# Mutating an antibody Fv against a bacterial sulfurtransferase

A lysine on a helix of the target, a bacterial sulfurtransferase, faced a cluster of aspartates in the starting antibody's VL, while the VH loops spread over the neighbouring helical surface. All structures and binding changes described here were computed predictions, not laboratory observations.

Target: MNTELPERDGDGYLTDMNAWTPEVARAMAEDDEYELTDEKWQQILKAREYYDEFNVVPPIRKFSKYLGADQKAMFKLWLTGPMKPITKYGGLPKPTGCV

Starting design: VH: EVQLVESGGGLVQPGGSLRLSCAASGFYFLVSRMNWVRQAPGKGLEWVGEIEMKLNGGTTHYAESVKGRFTISRDDSKNSLYLQMNSLKTEDTAVYYCARLLGLPPSDDGGRAKRDPWGQGTTVTVSS VL: DIVMTQTPLSLSVTPGQPASISCKSSQSLVDSDGDTYLNWVLQKPGQSPQRLIYEVSNRFSGVPDRFSGSGSGTDFTLKISRVEAEDVGVYYCMQYFDLPTFGQGTKLEIK

Structure prediction before any mutation:
Amino acid sequence: MNTELPERDGDGYLTDMNAWTPEVARAMAEDDEYELTDEKWQQILKAREYYDEFNVVPPIRKFSKYLGADQKAMFKLWLTGPMKPITKYGGLPKPTGCV
Amino acid sequence: EVQLVESGGGLVQPGGSLRLSCAASGFYFLVSRMNWVRQAPGKGLEWVGEIEMKLNGGTTHYAESVKGRFTISRDDSKNSLYLQMNSLKTEDTAVYYCARLLGLPPSDDGGRAKRDPWGQGTTVTVSS
Amino acid sequence: DIVMTQTPLSLSVTPGQPASISCKSSQSLVDSDGDTYLNWVLQKPGQSPQRLIYEVSNRFSGVPDRFSGSGSGTDFTLKISRVEAEDVGVYYCMQYFDLPTFGQGTKLEIK
Repeated sequence: MNTELPERDGDGYLTDMNAWTPEVARAMAEDDEYELTDEKWQQILKAREYYDEFNVVPPIRKFSKYLGADQKAMFKLWLTGPMKPITKYGGLPKPTGCV
Repeated sequence: EVQLVESGGGLVQPGGSLRLSCAASGFYFLVSRMNWVRQAPGKGLEWVGEIEMKLNGGTTHYAESVKGRFTISRDDSKNSLYLQMNSLKTEDTAVYYCARLLGLPPSDDGGRAKRDPWGQGTTVTVSS
Repeated sequence: DIVMTQTPLSLSVTPGQPASISCKSSQSLVDSDGDTYLNWVLQKPGQSPQRLIYEVSNRFSGVPDRFSGSGSGTDFTLKISRVEAEDVGVYYCMQYFDLPTFGQGTKLEIK
């Protein structure tokens, strides 16, 4: 895909959250050589729903309850702390605290 | 903005069937748990049932009063929720709402949850 | 099923006076992390229900400061510090610790 990416900061986050679209997210992941499986994608959308509702990024404990998923399964799926890739490819603010 | 629009209500005789629809927009329906809630004339709210997002198994649960007679389904490609009602009884007479019934942790400083609207409802009347 | 019991079922209040509504659950609504799964919903006359308070005490956006929720475990309270004409309607507590259930509702009227 020859989609030009919006500006990203040094950590790979969008500098303008309003530039996010599903197409931008996929292009960001492709550029980073990061696999966005359907399961990962749906968790990203759930995180965007949370942010739309509360205007904050949740810690993993609250998000896993909101999603209805086990935290250990999420760490296995994302192979890292889940909230960083979720928020990066979700066009959301960087998480603070434990990821 | 979130919108939920119920349709398909009407007058039906006891023992009959009816299918309700709910069109959703303004949120990620694909990843939302959806619910049916009803309100009989002059009565309180009664939860009817739920359907989970497909990632979490797409499972349904029902209130005991409707179990075996009502079936909830979803079509994620059309952002639509359905309630198939069979073997209807007069006590099923109610306004039927679709809704998200979100379980949410407390917000941190400054943030408050949006008032997620319920739909306007659709009226089902079961009468001889 | 978790039974939610509201008292009173009807409440008539002089404008400017406080109102208090009790909600009791048949079992604890608190999970192992300490989160409590109790909401309040308001249905104004002729309208669809609307969300008022989530997780015991958090007001939804646009809900006036005169509304406050409190409680723990199985005993919960919704308070309105000074009732206004626009507050008339039926108030429901709702749990979502398990399959959702509602209280019977408390009808608030102005004297």

Numbering is sequential along each chain and follows no antibody scheme. Binder residues carry the label VH or VL, and unlabelled residues, such as that lysine, K65, belong to the target. Each variant was made from, and compared with, the best design so far: the incumbent.

## 1. VH Y to H at position 28

VH Y28, in CDR-H1, lay against L45, R48 and E49 and hydrogen-bonded to R48. With histidine there, the variant was predicted to bind far worse and was dropped. It could not be placed reliably on the target. The smaller ring probably could not reproduce tyrosine's packing and reach.

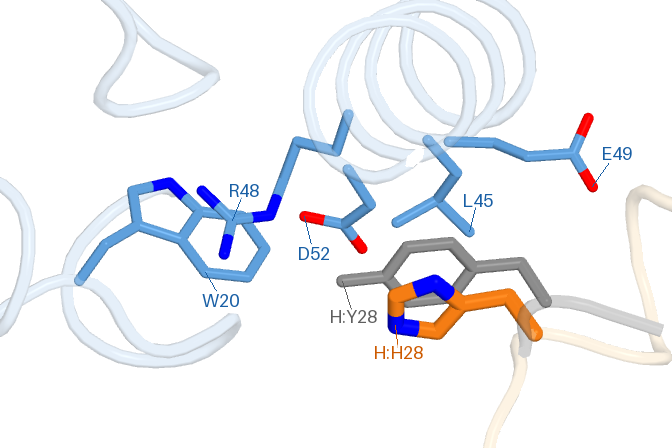
VH Y (gray) to H (orange) at position 28, overlaid on the incumbent's pose, with target L45, R48 and E49 in blue. The close-ups each come from a single predicted structure, whose polar contacts are dashed; the text goes by what most predictions agree on, which may be fewer bonds.

## 2. VH V to Y at position 31 and G to I at position 111

VH V31, in CDR-H1, nestled among Q42, L45 and K46, its backbone hydrogen-bonding to K46. VH G111, in CDR-H3, grazed F54. The pair was predicted to bind far worse, and the incumbent stayed. No dependable pose emerged. Both mutations added bulk, so either might have crowded the interface.

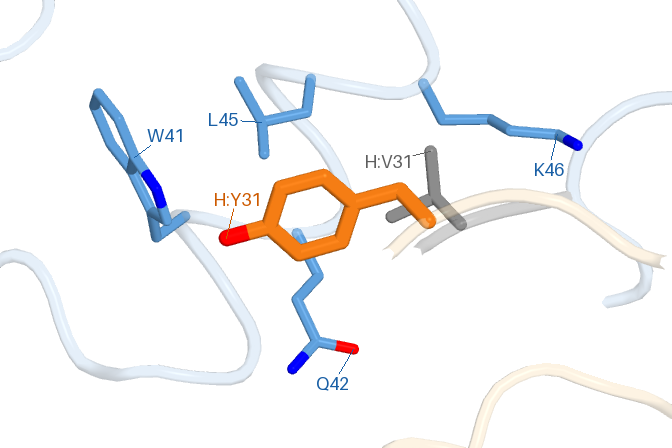
VH V to Y at position 31, overlaid on the incumbent's pose beside Q42, L45 and K46.

## 3. VL Y to D at position 37

VL Y37, in CDR-L1, made only glancing contact with K65. The aspartate variant was predicted to bind much worse and was discarded. Its placement was uncertain, and so light a contact hardly explained the loss. Perhaps the ring supported nearby loops, or the already acidic CDR-L1 tolerated no further charge.

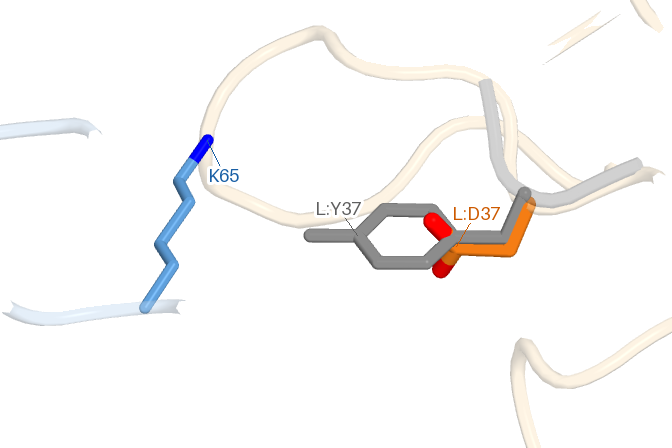
VL Y to D at position 37, overlaid on the incumbent's pose near K65.

## 4. VH P to E at position 106

The backbone of VH P106, in CDR-H3, hydrogen-bonded to K62. Predicted binding was far worse with glutamate, so proline remained. No trustworthy pose was found. Proline restricts the backbone, and that restraint may have mattered more than a possible charge pair with the lysine.

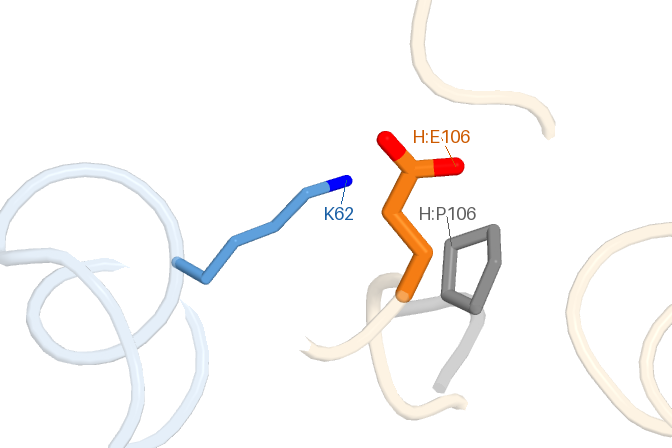
VH P to E at position 106, with K62.

## 5. VH Y to E at position 28

This mutation put an acid in place of the ring that rested on L45, R48 and E49. The variant was predicted to bind far worse and was set aside. Its contacts could not be assigned. Although glutamate could in principle pair with R48, it lacked the aromatic surface and might have been repelled by E49.

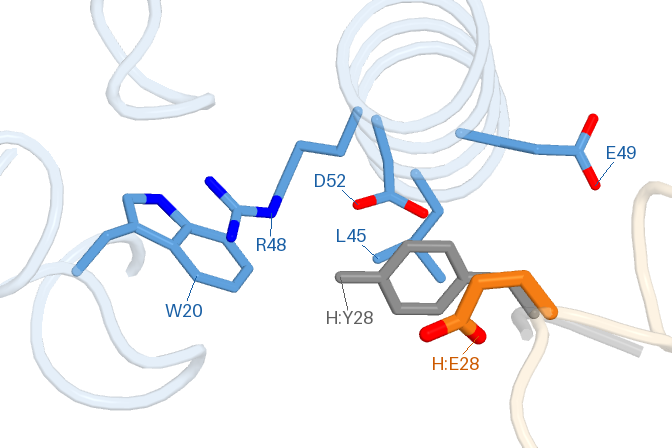
VH Y to E at position 28, beside L45, R48 and E49.

## 6. VH N to D at position 56 and D to Y at position 116

VH N56, in CDR-H2, hydrogen-bonded to the backbone of L67, while VH D116, in CDR-H3, brushed E53. Together the mutations made predicted binding much worse, and neither was kept. The pose was unresolved. Aspartate lacks asparagine's hydrogen-bond donor, a plausible cost, but the new tyrosine could equally have been responsible.

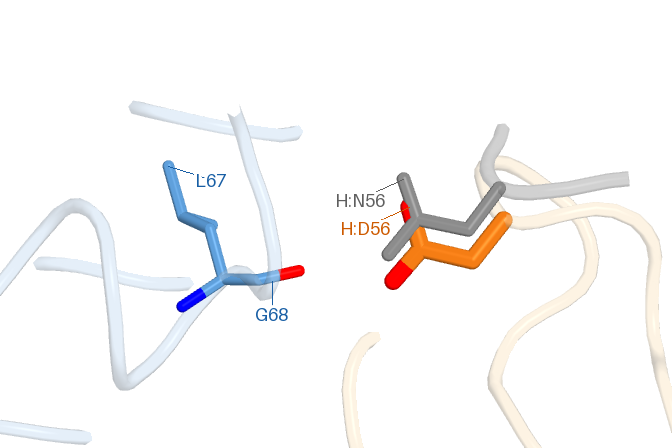
VH N to D at position 56, near L67 and G68.

## 7. VH L to I at position 30 and R to K at position 115

VH L30, in CDR-H1, leaned on Q42, and VH R115, in CDR-H3, had no lasting target contact. This variant was predicted to bind better and became the incumbent. VH I30 still met Q42, and VH K115 had no steady partner, so the contacts did not explain the gain or show which mutation supplied it.

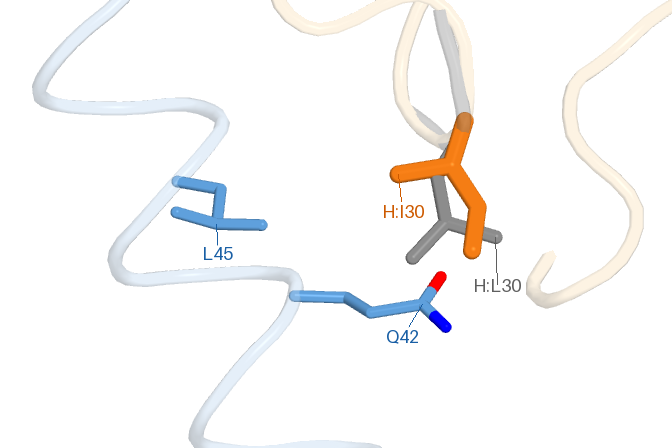
VH L to I at position 30, with Q42 and L45.

## 8. VH Y to D at position 28 and L to N at position 55

VH Y28 covered L45, R48 and E49, and VH L55, in CDR-H2, rested against E39 and Q42. The variant was predicted to bind far worse, leaving the incumbent in place. It yielded no reliable pose. Both mutations exchanged packing surface for a small polar group, and either could have caused the loss.

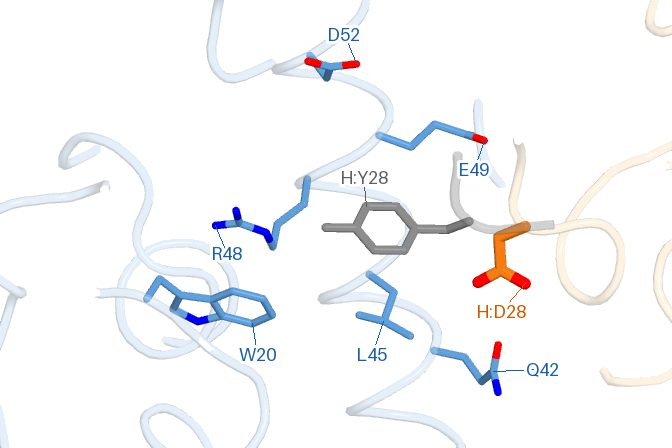
VH Y to D at position 28, with Q42, L45, R48 and E49.

## 9. VH P to F at position 105

In the incumbent, VH P105 of CDR-H3 sat against F54. With phenylalanine, the design was predicted to bind far worse and was not retained. The new ring also met F54, and its backbone hydrogen-bonded to K62. These contacts did not account for the loss, although removing proline may have loosened the loop.

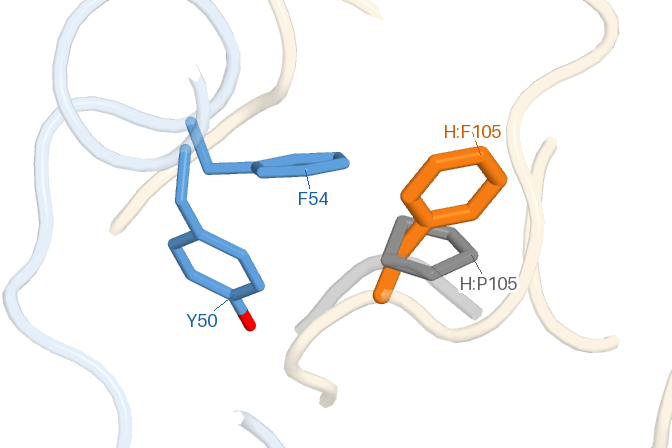
VH P to F at position 105, beside Y50 and F54.

## 10. VH L to E at position 102

VH L102, in CDR-H3, pressed its nonpolar side chain against E53. The glutamate variant was predicted to bind far better and took over as incumbent.

VH E102 formed a salt bridge with K46. Elsewhere, VH K115 gained salt bridges to E49 and D52, and the backbone of VH Y28 hydrogen-bonded to E49, while VH S32 lost its bond to that residue. Pairing with K46 probably suited this charged surface better than leucine had, and may have settled the surrounding loops.

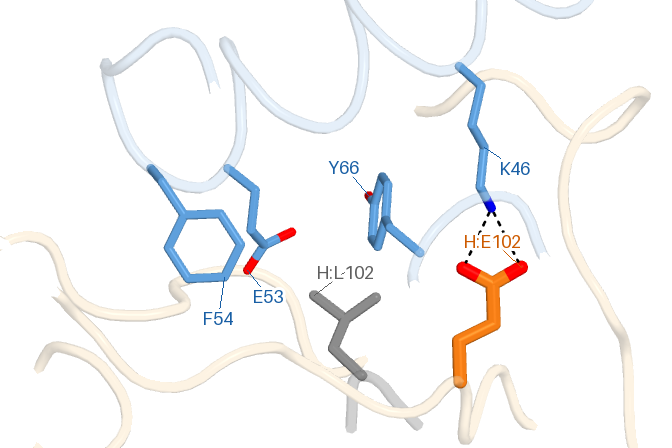
VH L to E at position 102, with K46, E53, F54 and Y66.

## 11. VH R to H at position 100 and E to S at position 102

Within CDR-H3, VH R100 formed salt bridges with E49 and E53, and VH E102 with K46. Replacing both made predicted binding far worse, so the incumbent stood. VH H100 scarcely reached E49, VH S102 had no stable contact, and the backbone bond from VH Y28 to E49 was among further losses. Broken charge pairing was the likely cause, though the mutations' shares could not be separated.

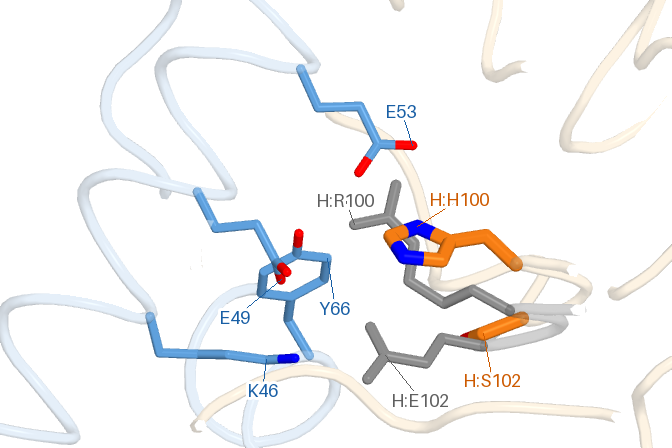
VH R to H at position 100 and E to S at position 102, with K46, E49 and E53.

## 12. VH P to F at position 105, alongside VH E102

With VH E102 in place, VH P105 lay against K62. The phenylalanine variant was predicted to bind better, and it became the incumbent.

VH F105 packed against K62, K65 and Y66, and its backbone hydrogen-bonded to Y50, as did that of VH S107. VH L104 gained contact with E53 and VH P106 with F54, while VH D108 lost a salt bridge to K62 and VH D109 left V56. The same mutation had been costly in variant 9, so VH E102 had probably repositioned the loop, giving the ring a different surface to cover.

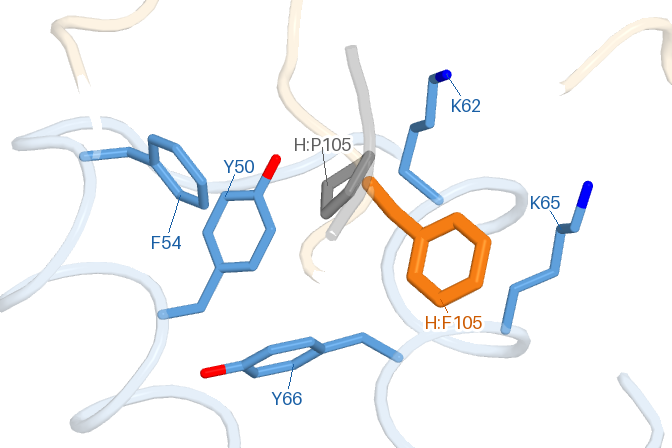
VH P to F at position 105, with Y50, K62, K65 and Y66.

## 13. VH A to E at position 113

VH A113, in CDR-H3, was tucked against E53 and F54. Predicted binding became far worse with glutamate, and alanine stayed. VH E113 found no steady partner, and VH L104, VH F105 and VH P106 lost contacts with E53, Y50 and F54, respectively. A larger, acidic side chain beside E53 probably displaced the loop.

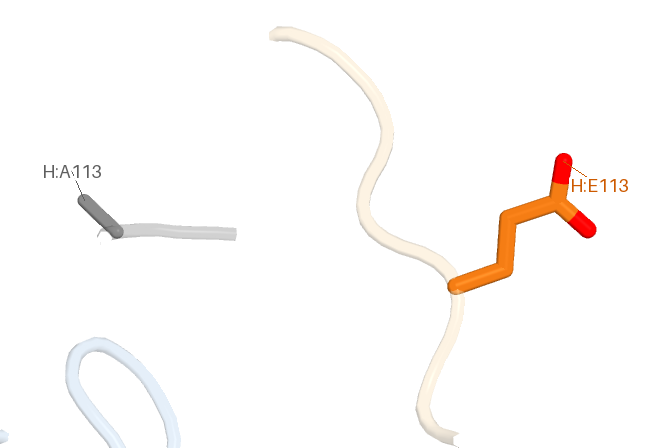
VH A to E at position 113, with the incumbent overlaid on the variant's pose.

## 14. VH L to I at position 104 and R to Y at position 112

In CDR-H3, VH L104 packed against E53 and F54, which VH R112 only skimmed. The variant was predicted to bind worse and was dropped. VH I104 kept just a faint contact with F54, VH Y112 remained peripheral, and hydrogen bonds to Y50 and F54 disappeared, along with the VH K115 salt bridge to E49. Isoleucine branches nearer the backbone and may have fitted poorly, but this pair alone could not establish that.

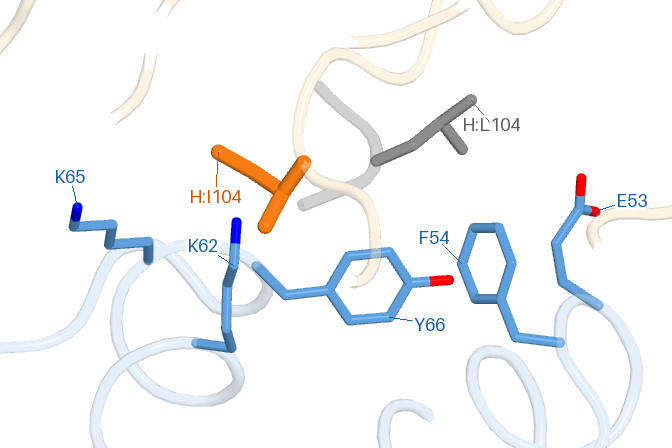
VH L to I at position 104, near E53, F54 and Y66.

## 15. VH Y to K at position 28 and R to I at position 33

VH Y28 lay across L45, R48 and E49. VH R33, also in CDR-H1, sat near the like-charged K46 and hydrogen-bonded to the backbones of Y66 and L67. The variant was predicted to bind much worse and was discarded. No credible pose remained. Any relief of repulsion near K46 was presumably outweighed by losing the ring, those hydrogen bonds, or both.

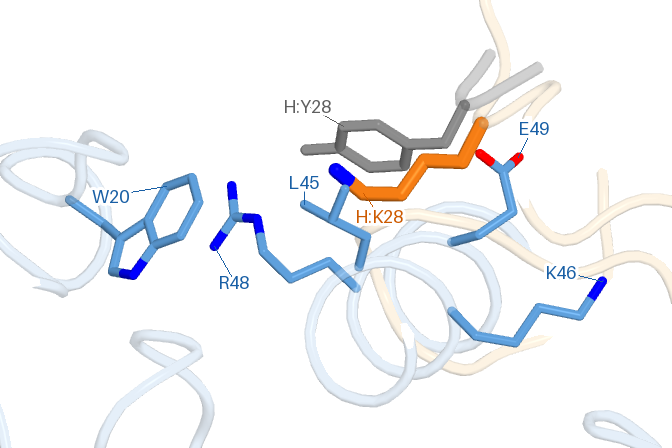
VH Y to K at position 28, overlaid on the incumbent's pose beside L45, R48 and E49.

## 16. VH R to Y at position 112

VH R112, at the fringe of E53 and F54, was now mutated alone. The variant was predicted to bind about as well as the incumbent, which stayed. Tyrosine touched the same residues just as lightly, though VH P106 lost its backbone bond to K62. This tolerance pointed to VH I104 as the likelier cause of the loss in variant 14.

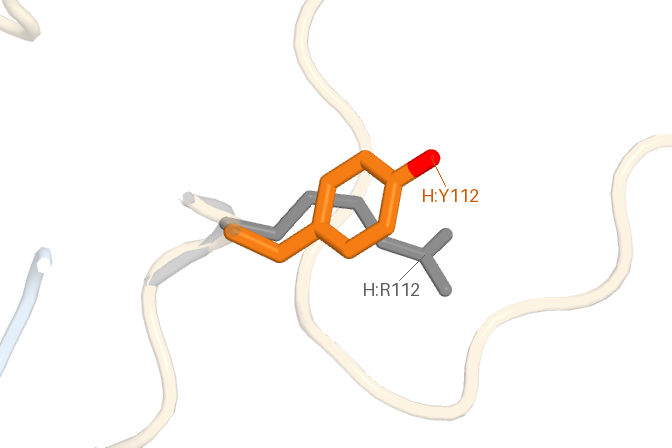
VH R to Y at position 112.

## What the predictions favored

The best design was variant 12, predicted to bind far better than the start. Its mutations all lay in VH: L to I at position 30, L to E at position 102, P to F at position 105 and R to K at position 115.

Final design: VH: EVQLVESGGGLVQPGGSLRLSCAASGFYFIVSRMNWVRQAPGKGLEWVGEIEMKLNGGTTHYAESVKGRFTISRDDSKNSLYLQMNSLKTEDTAVYYCARLEGLFPSDDGGRAKKDPWGQGTTVTVSS VL: DIVMTQTPLSLSVTPGQPASISCKSSQSLVDSDGDTYLNWVLQKPGQSPQRLIYEVSNRFSGVPDRFSGSGSGTDFTLKISRVEAEDVGVYYCMQYFDLPTFGQGTKLEIK

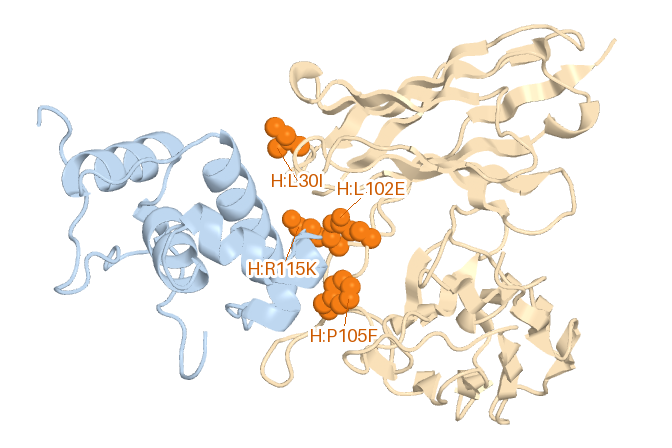
The final complex, with the target pale blue, the binder pale orange and the mutated side chains as orange spheres.

The predictions favored matching the target's charges locally: an acid at VH 102 for K46, and bases at VH 100 and VH 115 for the patch formed by E49, D52 and E53. VL D31, VL D33 and VL D35 faced the basic patch of R61, K62 and K65, although they were never mutated. For packing, the favored residues were tyrosine at VH 28, probably leucine at VH 104, and phenylalanine at VH 105, the last only once VH E102 was present.

Predicted binding suffered whenever VH Y28 was replaced, and when acids took the place of VL Y37, VH P106 or VH A113. A nearby target lysine was therefore not reason enough to add an acid. The predictions favored new charge where it found a partner without sacrificing an aromatic ring or a small, closely fitted side chain.